# Designing a minibinder against an Aspergillus CENP-V/GFA domain-containing protein

The target is a CENP-V/GFA domain-containing protein from Aspergillus.

Target sequence: MSSESVVYGACNCGAVTITIPQSSLPKSSLACHCRNCKSSSGSLFSLNLVVPTKDVTITGKPNNYKEKECASGHHMSRYFCHTCGSAIMSIVSEDPSVAYVKTGVLAKSGMDLPPPKVQAWWRRAEAFEKPFLECDTVE

Starting binder sequence: GLAKRIVELLKENNGMDDYEAIHRLFAIYVYADQAETEEKKEALLELLRKYFGDEQAEEIFEELMRN

Computed backbone of the complex, before any changes:
């Protein structure tokens, strides 16, 4: 039986909530600037907390969008709230044991959100962007 | 930087495309974030050896632990 604290998140309308044990939460987030991440997030990049899927508890019924497979046969499944559209998490078919929790879903908890350590697909960053401090970029 | 080097090695040594390499990079960084016990550090090192061989895995491990 675990007595450790959990971190709480919710979609914009509250219909979908998420909890993650504090011990499972990484110290850093990871950014992706690819076009699919921009489109699905409505932002300049997605910001992800990588958490074991078994440690993520979702209440409510998010919708699932399954992206087209990449050249190597893998695809991303993106979970989002049907009502308000908030992005919740993504899972790659290659390794469903790992969840890419969208950092913004935790914002309503009031916690300090983990800073990014890596910005992937940096070649897709907009011309006005500069890397975050102490953050590696990958083209 | 280190993340770029890791991606290049994943693509060269393991035939990964950008998609695969970036997701594996993310997994490596998560393992590094959680590597606080000797058991977890060894797990990270074994993962690195799988992709990079003994010598490069040791170099990458040392750099990840410094960050």
């Amino acid at each position: 039986m675990s007595s450790e604290s959990v971190v709480y998140g919710a979609c914009n309308c509250g219909a979908v909530t998420i909890t993650i044990p504090q011990s499972s939460l990484p110290k850093s987030s990871l950014a992706c600037h690819c076009r699919n991440c921009k489109s699905s997030s409505g932002s300049l990049f997605s910001l992800n907390l990588v958490v074991p899927t078994k440690d993520v508890t979702i209440t409510g019924k998010p919708n699932n969008y399954k992206e087209k497979e990449c050249a190597s046969g893998h695809h991303m499944s993106r979970y989002f709230c049907h009502t308000c559209g908030s992005a919740i998490m993504s899972i790659v078919s290659e390794d469903p044991s790992v969840a890419y929790v969208k950092t913004g879903v935790l914002a309503k908890s009031g916690m300090d959100l983990p800073p990014p350590k890596v910005q992937a697909w940096w070649r897709r960053a907009e011309a006005f962007e500069k890397p975050f401090l102490e953050c590696d970029t990958v083209e | 930087g280190l993340a770029k080097r890791i991606v290049e090695l994943l693509k060269e040594n393991n035939g990964m495309d950008d998609y695969e390499a970036i997701h594996r990079l993310f997994a490596i960084y998560v393992y590094a974030d959680q590597a606080e016990t000797e058991e977890k550090k060894e797990a990270l090192l074994e993962l690195l050896r799988k992709y990079f061989g003994d010598e490069q895995a040791e170099e990458i491990f040392e750099e990840l632990m410094r960050n």

Every structure and every effect on binding here is a computer prediction, with no measurement behind it.

## 1. Y19F

Tyr19, on the binder's second helix, rests against target Cys70, His74 and Val92 and hydrogen-bonds to the Met76 backbone. How should Y19F rank against the starting design?

Level with it in predicted binding. Phe19 keeps the packing and loses the hydrogen bond, which suggests the hydroxyl adds little. We keep the starting design.

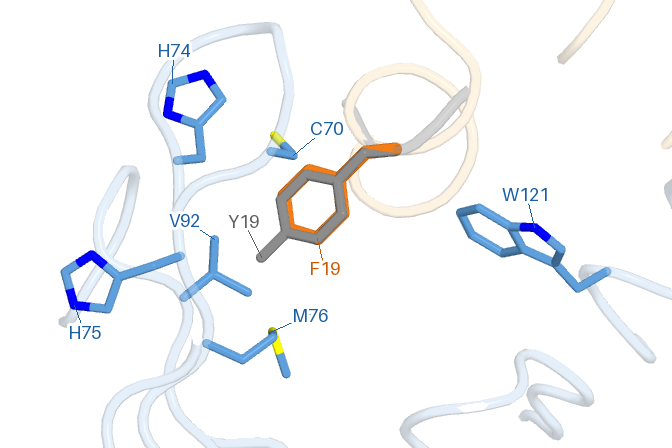
Y19F, with the old side chain gray, the new one orange, and target residues including Cys70, His74, Met76 and Val92 blue. These views use one predicted model apiece and draw its polar contacts as dashes; only those that persist from model to model count as bonds in the text.

## 2. D17N, R24A, F26L

Binder Asp17 hydrogen-bonds to target Ser72, Arg24 forms a salt bridge with target Glu94, and Phe26 touches target Leu30, Tyr100 and Ala120. Is replacing all three an upgrade or a downgrade?

A predicted downgrade, so we drop it. The binder can no longer be placed reliably, leaving no contacts to tell us which replacement is responsible.

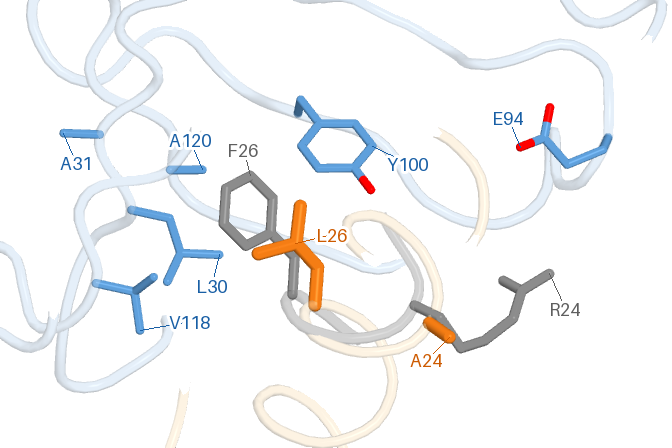
F26L and R24A, with target Leu30, Glu94, Tyr100 and Ala120.

## 3. H23L, F26L, V30R

Binder His23 touches target Val92 and hydrogen-bonds to Tyr100. Along the same binder helix, Phe26 also meets that tyrosine, and Val30 meets target Val50. What should we expect from these replacements?

Binding is likely impaired, and the variant is discarded. Its position on the target is uncertain. Removing a hydrogen-bonding ring or putting charge beside a valine could each be costly, but neither is tested alone.

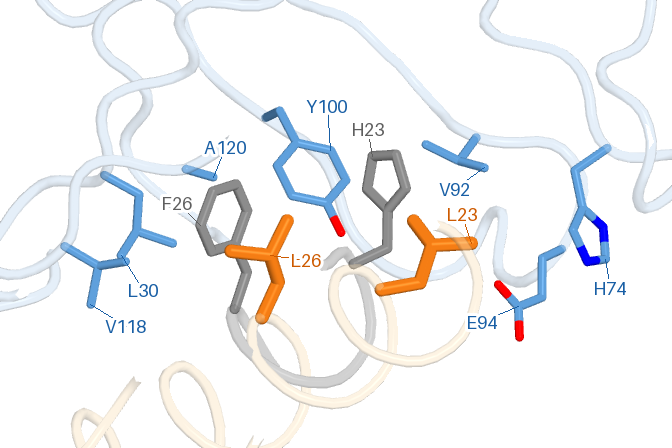
F26L and H23L, with target Leu30, Val92, Tyr100 and Ala120.

## 4. N67Q

The binder's last residue, Asn67, only grazes target Lys117. Is N67Q an upgrade?

No, more of a sidegrade in the prediction, and Asn67 stays. The longer glutamine lies against Lys117, but a contact at the chain's end may be too mobile to matter.

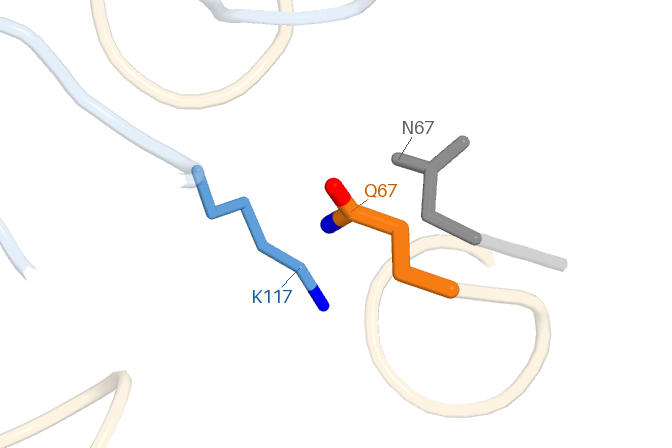
N67Q beside target Lys117.

## 5. Y19W, E20Q, I22L

Binder Tyr19 sits against target Cys70, His74 and Val92, Glu20 against target Ser72 and His74, and Ile22 against target Ala120 and Trp121. Does this trio help, hurt or do neither?

It is computed to be neutral and is set aside. Trp19 trades Cys70 for packing against target Met76, Gln20 loses a hydrogen bond to His74, and Leu22 adds target Val138. Binder His23 gains a hydrogen bond to target Asp95. The gains and losses may cancel.

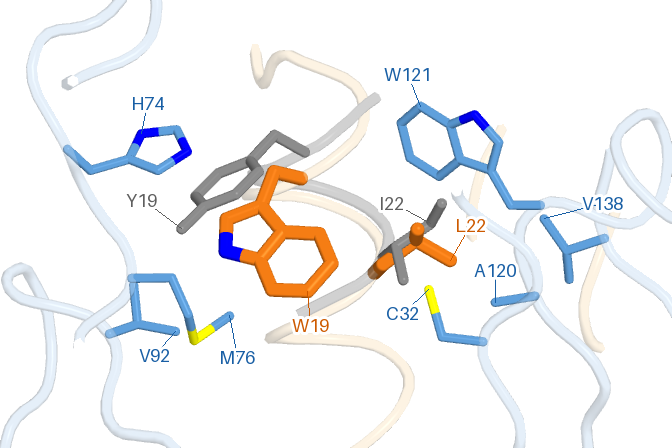
Y19W and I22L, with target His74, Met76, Trp121 and Val138.

## 6. F26A

Consider binder Phe26, whose ring lies against target Leu30, Tyr100 and Ala120. Does cutting it back to alanine raise, lower or preserve binding?

It raises predicted binding, and F26A becomes the best design so far. Ala26 touches target Val50 and Tyr100, and the backbones of binder Gly1 and Lys4 gain hydrogen bonds to target Asp136, although the salt bridge to target Glu94 goes. Perhaps the bulky ring props the helix away, whereas a methyl group lets it settle.

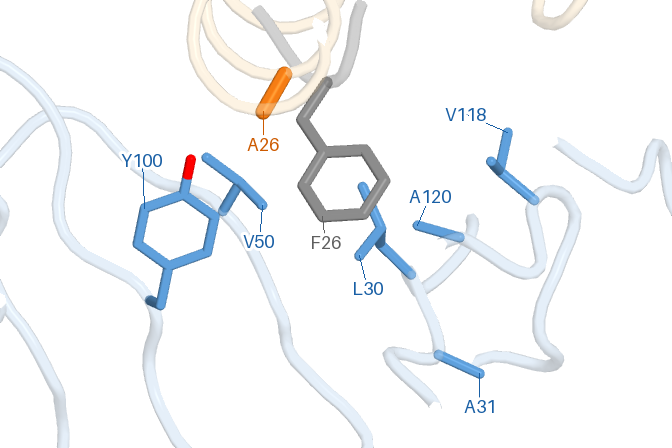
F26A, with target Leu30, Val50, Tyr100 and Ala120.

## 7. G1H

Binder Gly1 now hydrogen-bonds through its backbone to target Asp136. Where does G1H rank against the best design so far?

Below it, by prediction, so glycine stays. His1 hardly reaches Asp136, and binder Lys4 loses its backbone bond there too. The exposed backbone NH groups at a helix's start suit a carboxylate, and the added side chain probably disturbs that arrangement.

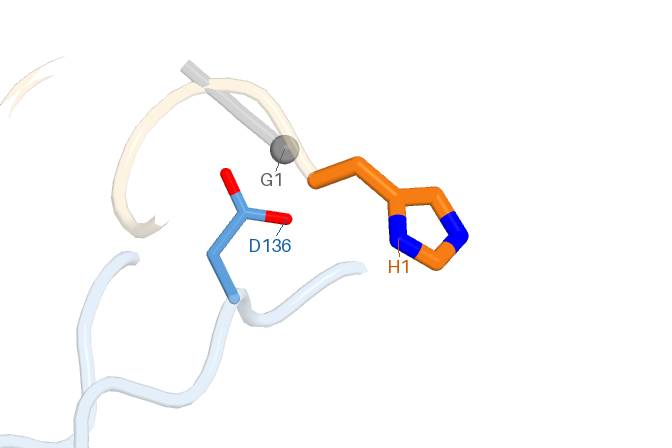
G1H beside target Asp136.

## 8. V30M

In the best design so far, binder Val30 touches target Val50, Pro52 and Val98. Is V30M an upgrade or a downgrade?

A large predicted upgrade, which we carry forward with F26A. Met30 keeps those partners and adds target Val51. Its long, flexible side chain seems to fill this nonpolar patch better than valine does. Elsewhere, contacts shift both ways, with binder Arg24 regaining target Glu94 and binder His23 losing its bond to target Asp95.

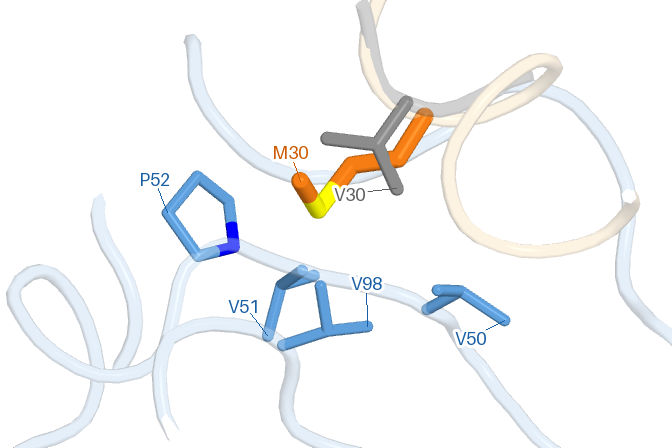
V30M, with target Val50, Val51, Pro52 and Val98.

## 9. K4R

Lys4, on the binder's first helix, holds target Asp136 through its backbone. What is the expected outcome of K4R?

Binding is likely comparable, so lysine stays. Arg4 keeps that bond and adds hydrogen bonds to target Thr137 and a salt bridge with Glu139. Such polar pairs compete with water, which may be why they bring no clear benefit.

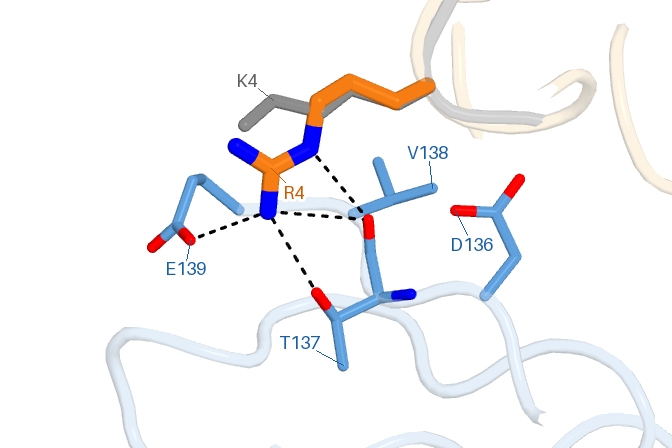
K4R, with target Asp136, Thr137, Val138 and Glu139.

## 10. N13E

Asn13, also on the binder's first helix, has no lasting contact with the target. Is N13E an upgrade?

No, the prediction is a sideways move, and we keep the best design so far. Glu13 also stays clear of the target, so its charge presumably has little to act on.

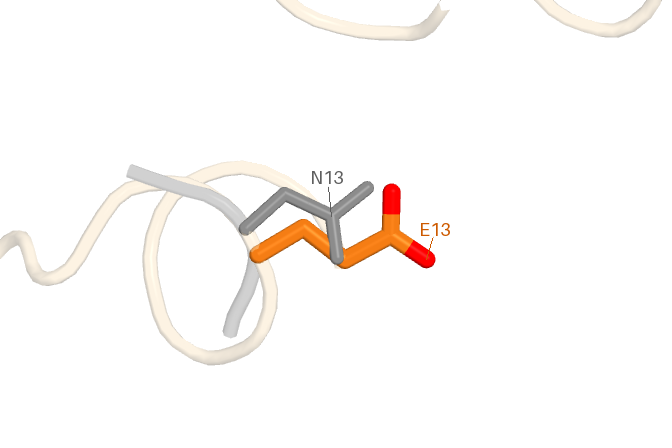
N13E, with no target residue near enough to show.

## 11. L48I

Leu48 lies on the binder's third helix, outside the interface. Does L48I help, hurt or make no difference?

It is modelled as neutral and is not kept. Ile48 finds no target partner either, and the binder appears to tolerate this exchange of similar nonpolar residues.

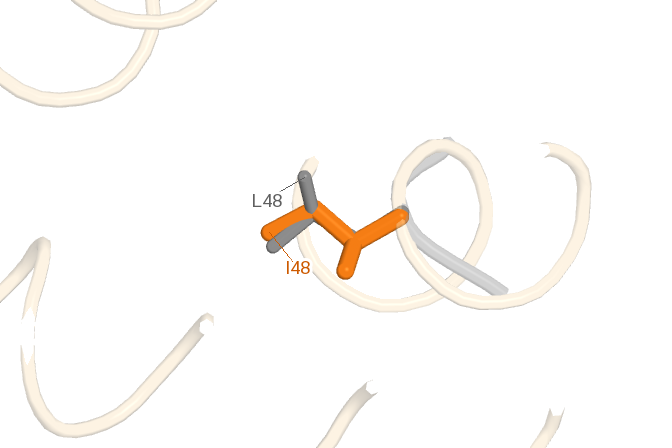
L48I, with no target residue close enough to draw.

## 12. D17N

Consider Asp17, in the loop before the binder's second helix, which hydrogen-bonds to target Ser72. Does D17N raise, lower or preserve binding?

It preserves predicted binding, and aspartate stays. Asn17 makes the same bond, so the charge seems dispensable. Binder Arg24 meanwhile switches from target Glu94 to Asp95.

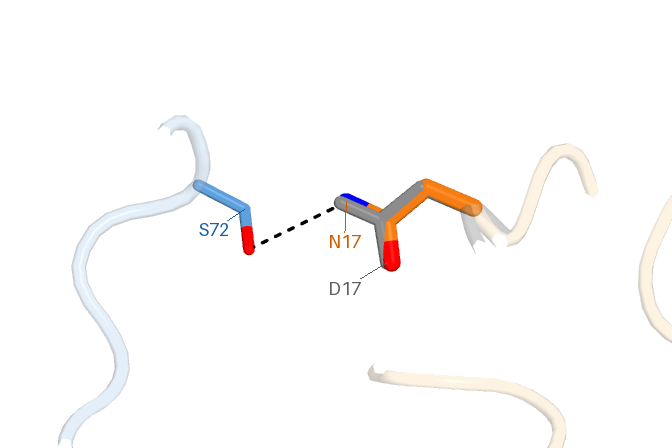
D17N beside target Ser72.

## 13. E20Q

Binder Glu20 leans on target Ser72 and His74, hydrogen-bonding to the latter. How should E20Q rank against the best design so far?

Level with it, as computed, so nothing changes. Gln20 merely brushes the target, and binder Asp17 loses its bond to Ser72. These polar contacts apparently contribute little.

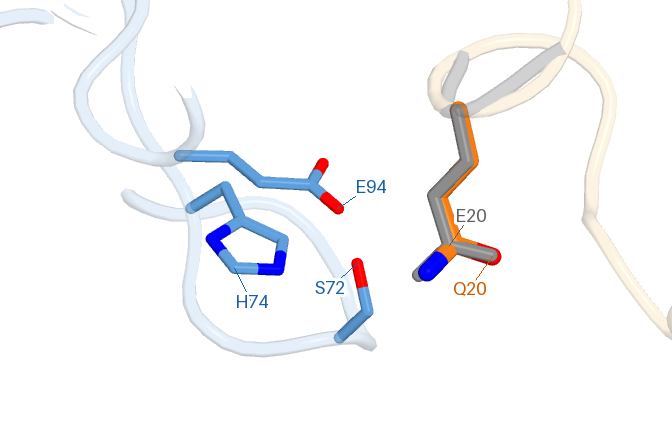
E20Q, with target Ser72, His74 and Glu94.

## 14. N13E, Y19F, N67Q

Binder Asn13 has no steady partner, Tyr19 touches target Cys70, His74 and Val92 and bonds to the Met76 backbone, and binder Asn67 skims target Lys117. Together, are these replacements an upgrade or a downgrade?

A predicted upgrade, and all three join the best design so far. Phe19 exchanges its hydrogen bond for packing against Met76, while Glu13 and Gln67 make no stable contact. Binder His23 gains target Val98 and a hydrogen bond to Asp95.

A closer fit around binder positions 19 and 23 may explain the gain. Yet each replacement is neutral alone, Y19F and N67Q in the starting design, so none can take the credit.

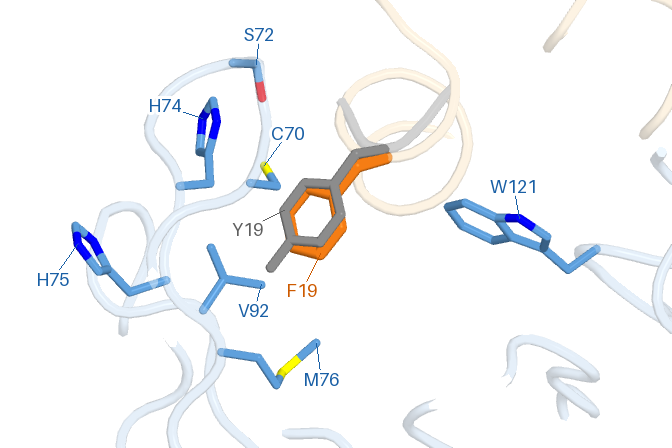
Y19F, with target Cys70, His74, Met76 and Val92.

## 15. Q34Y

Gln34, late in the binder's second helix, hydrogen-bonds to the backbone of target Ser24 and touches Pro52. What do we expect of Q34Y?

Binding is likely impaired, so glutamine stays. Tyr34 keeps both interactions and adds packing against Ser24, while binder Asp33 loses target Pro26. These contacts do not clearly explain the decline.

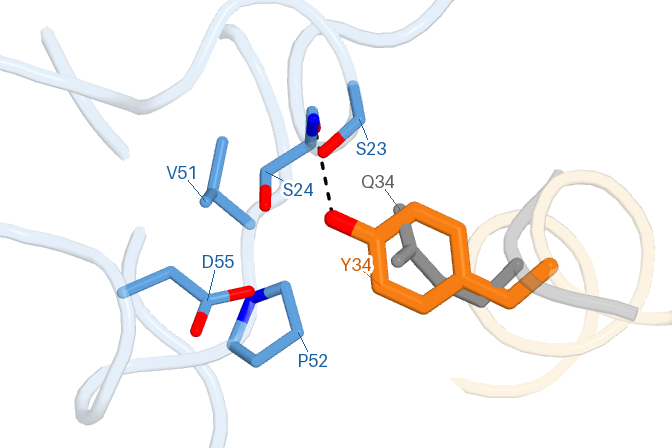
Q34Y, with target Ser23, Ser24, Pro52 and Asp55.

## 16. K4E, F19M, A26L

Binder Lys4 bonds through its backbone to target Asp136, Phe19 nestles among target Cys70, His74, Met76 and Val92, and Ala26 meets target Val50 and Tyr100. Is this variant an upgrade?

No, it is a large predicted downgrade and is discarded. Glu4 leaves Asp136 for target Val138, Met19 moves to target Cys34 and Trp121, and Leu26 trades Val50 for target Leu30. Binder His23 loses target Asp95 and Val98. Renewed bulk at position 26 may displace the helix, but we cannot separate that from the other replacements.

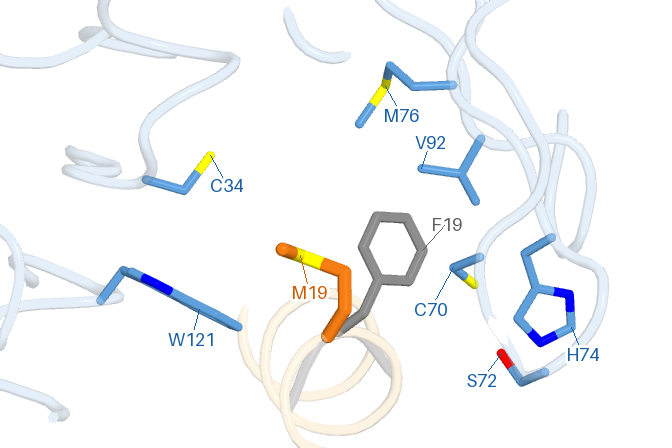
F19M, with target Cys34, Cys70, His74, Met76, Val92 and Trp121.

## 17. K4R, A26G, G53T

Binder Lys4 holds target Asp136, Ala26 touches target Val50 and Tyr100, and Gly53 sits in a binder loop without a target partner. Do these replacements help, hurt or leave things even?

They hurt predicted binding and are dropped. Arg4 reaches target Thr137 and Glu139 but loses Asp136, Gly26 scarcely meets the target, and Thr53 stays clear of it. Glycine removes packing and tends to destabilize helices, making it a plausible but unproven cause.

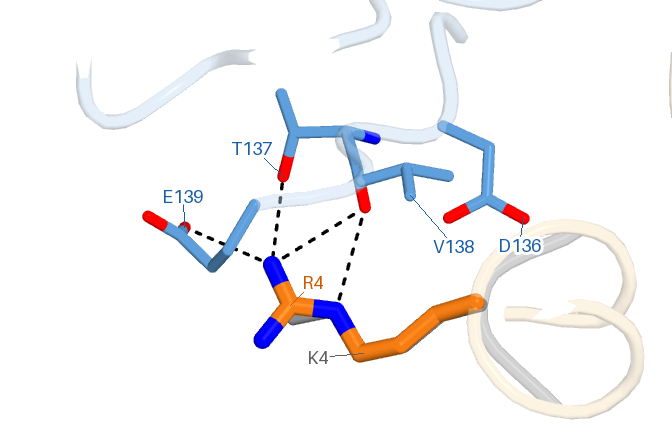
K4R, with target Asp136, Thr137, Val138 and Glu139.

## 18. Q34T

Consider binder Gln34 again, spanning target Pro52 and the Ser24 backbone. Does Q34T raise, lower or preserve binding?

It lowers it in the prediction, and glutamine remains. Thr34 loses the hydrogen bond and Pro52, only skirting target Ser23 and Ser24, while binder His23 loses target Asp95 and Val98. Threonine is probably too short to bridge the gap.

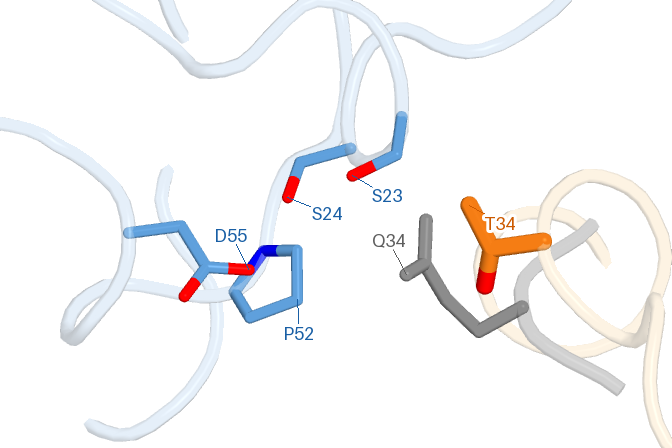
Q34T, with target Ser23, Ser24, Pro52 and Asp55.

## 19. M30F

Binder Met30 covers target Val50, Val51, Pro52 and Val98. Where does M30F rank against the best design so far?

Far below it in predicted binding, so methionine stays. Phe30 misses Val98, binder Phe19 loses target Met76, and binder His23 loses target Asp95. The rigid ring probably cannot follow the surface as methionine does, and unsettles its neighbours along the helix.

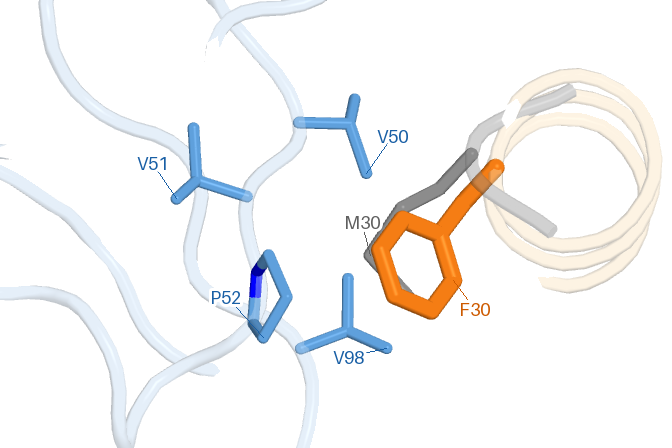
M30F, with target Val50, Val51, Pro52 and Val98.

## What this target wants

The best design overall is variant 14, which carries N13E, Y19F, F26A, V30M and N67Q. It is predicted to bind far better than the starting design, with a confidently modelled interface.

Final binder sequence: GLAKRIVELLKEENGMDDFEAIHRLAAIYMYADQAETEEKKEALLELLRKYFGDEQAEEIFEELMRQ

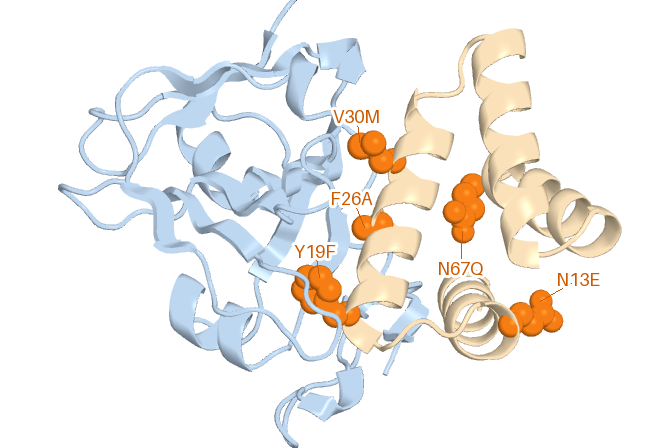
The final complex, with the target pale blue, the binder pale orange, and side chains that differ from the start as orange spheres.

The predictions favor a binder whose second helix matches the target's shape. The clearest preferences are a small alanine at position 26, facing target Val50 and Tyr100, and a flexible, nonpolar methionine at 30, covering target Val50, Val51, Pro52 and Val98. Glutamine is favored at 34, where it reaches the backbone of target Ser24. Glycine is preferred to histidine at position 1, where the binder's backbone meets target Asp136.

Evidence for positions 19 and 23 is less direct. An aromatic ring at 19 suits the patch around target His74 and Val92. Binder His23 hydrogen-bonds to target Tyr100 and Asp95, and several poorer variants lose the Asp95 bond, though V30M does too.

The predictions argue against phenylalanine at 26 or 30 and tyrosine or threonine at 34. Leucine or glycine at 26, arginine at 30, leucine at 23 and methionine at 19 are suspect, but appear only alongside other replacements. Adding or removing polar side-chain contacts at 4 and 20 changes little, so the computed gains seem to depend more on fit than on extra contacts.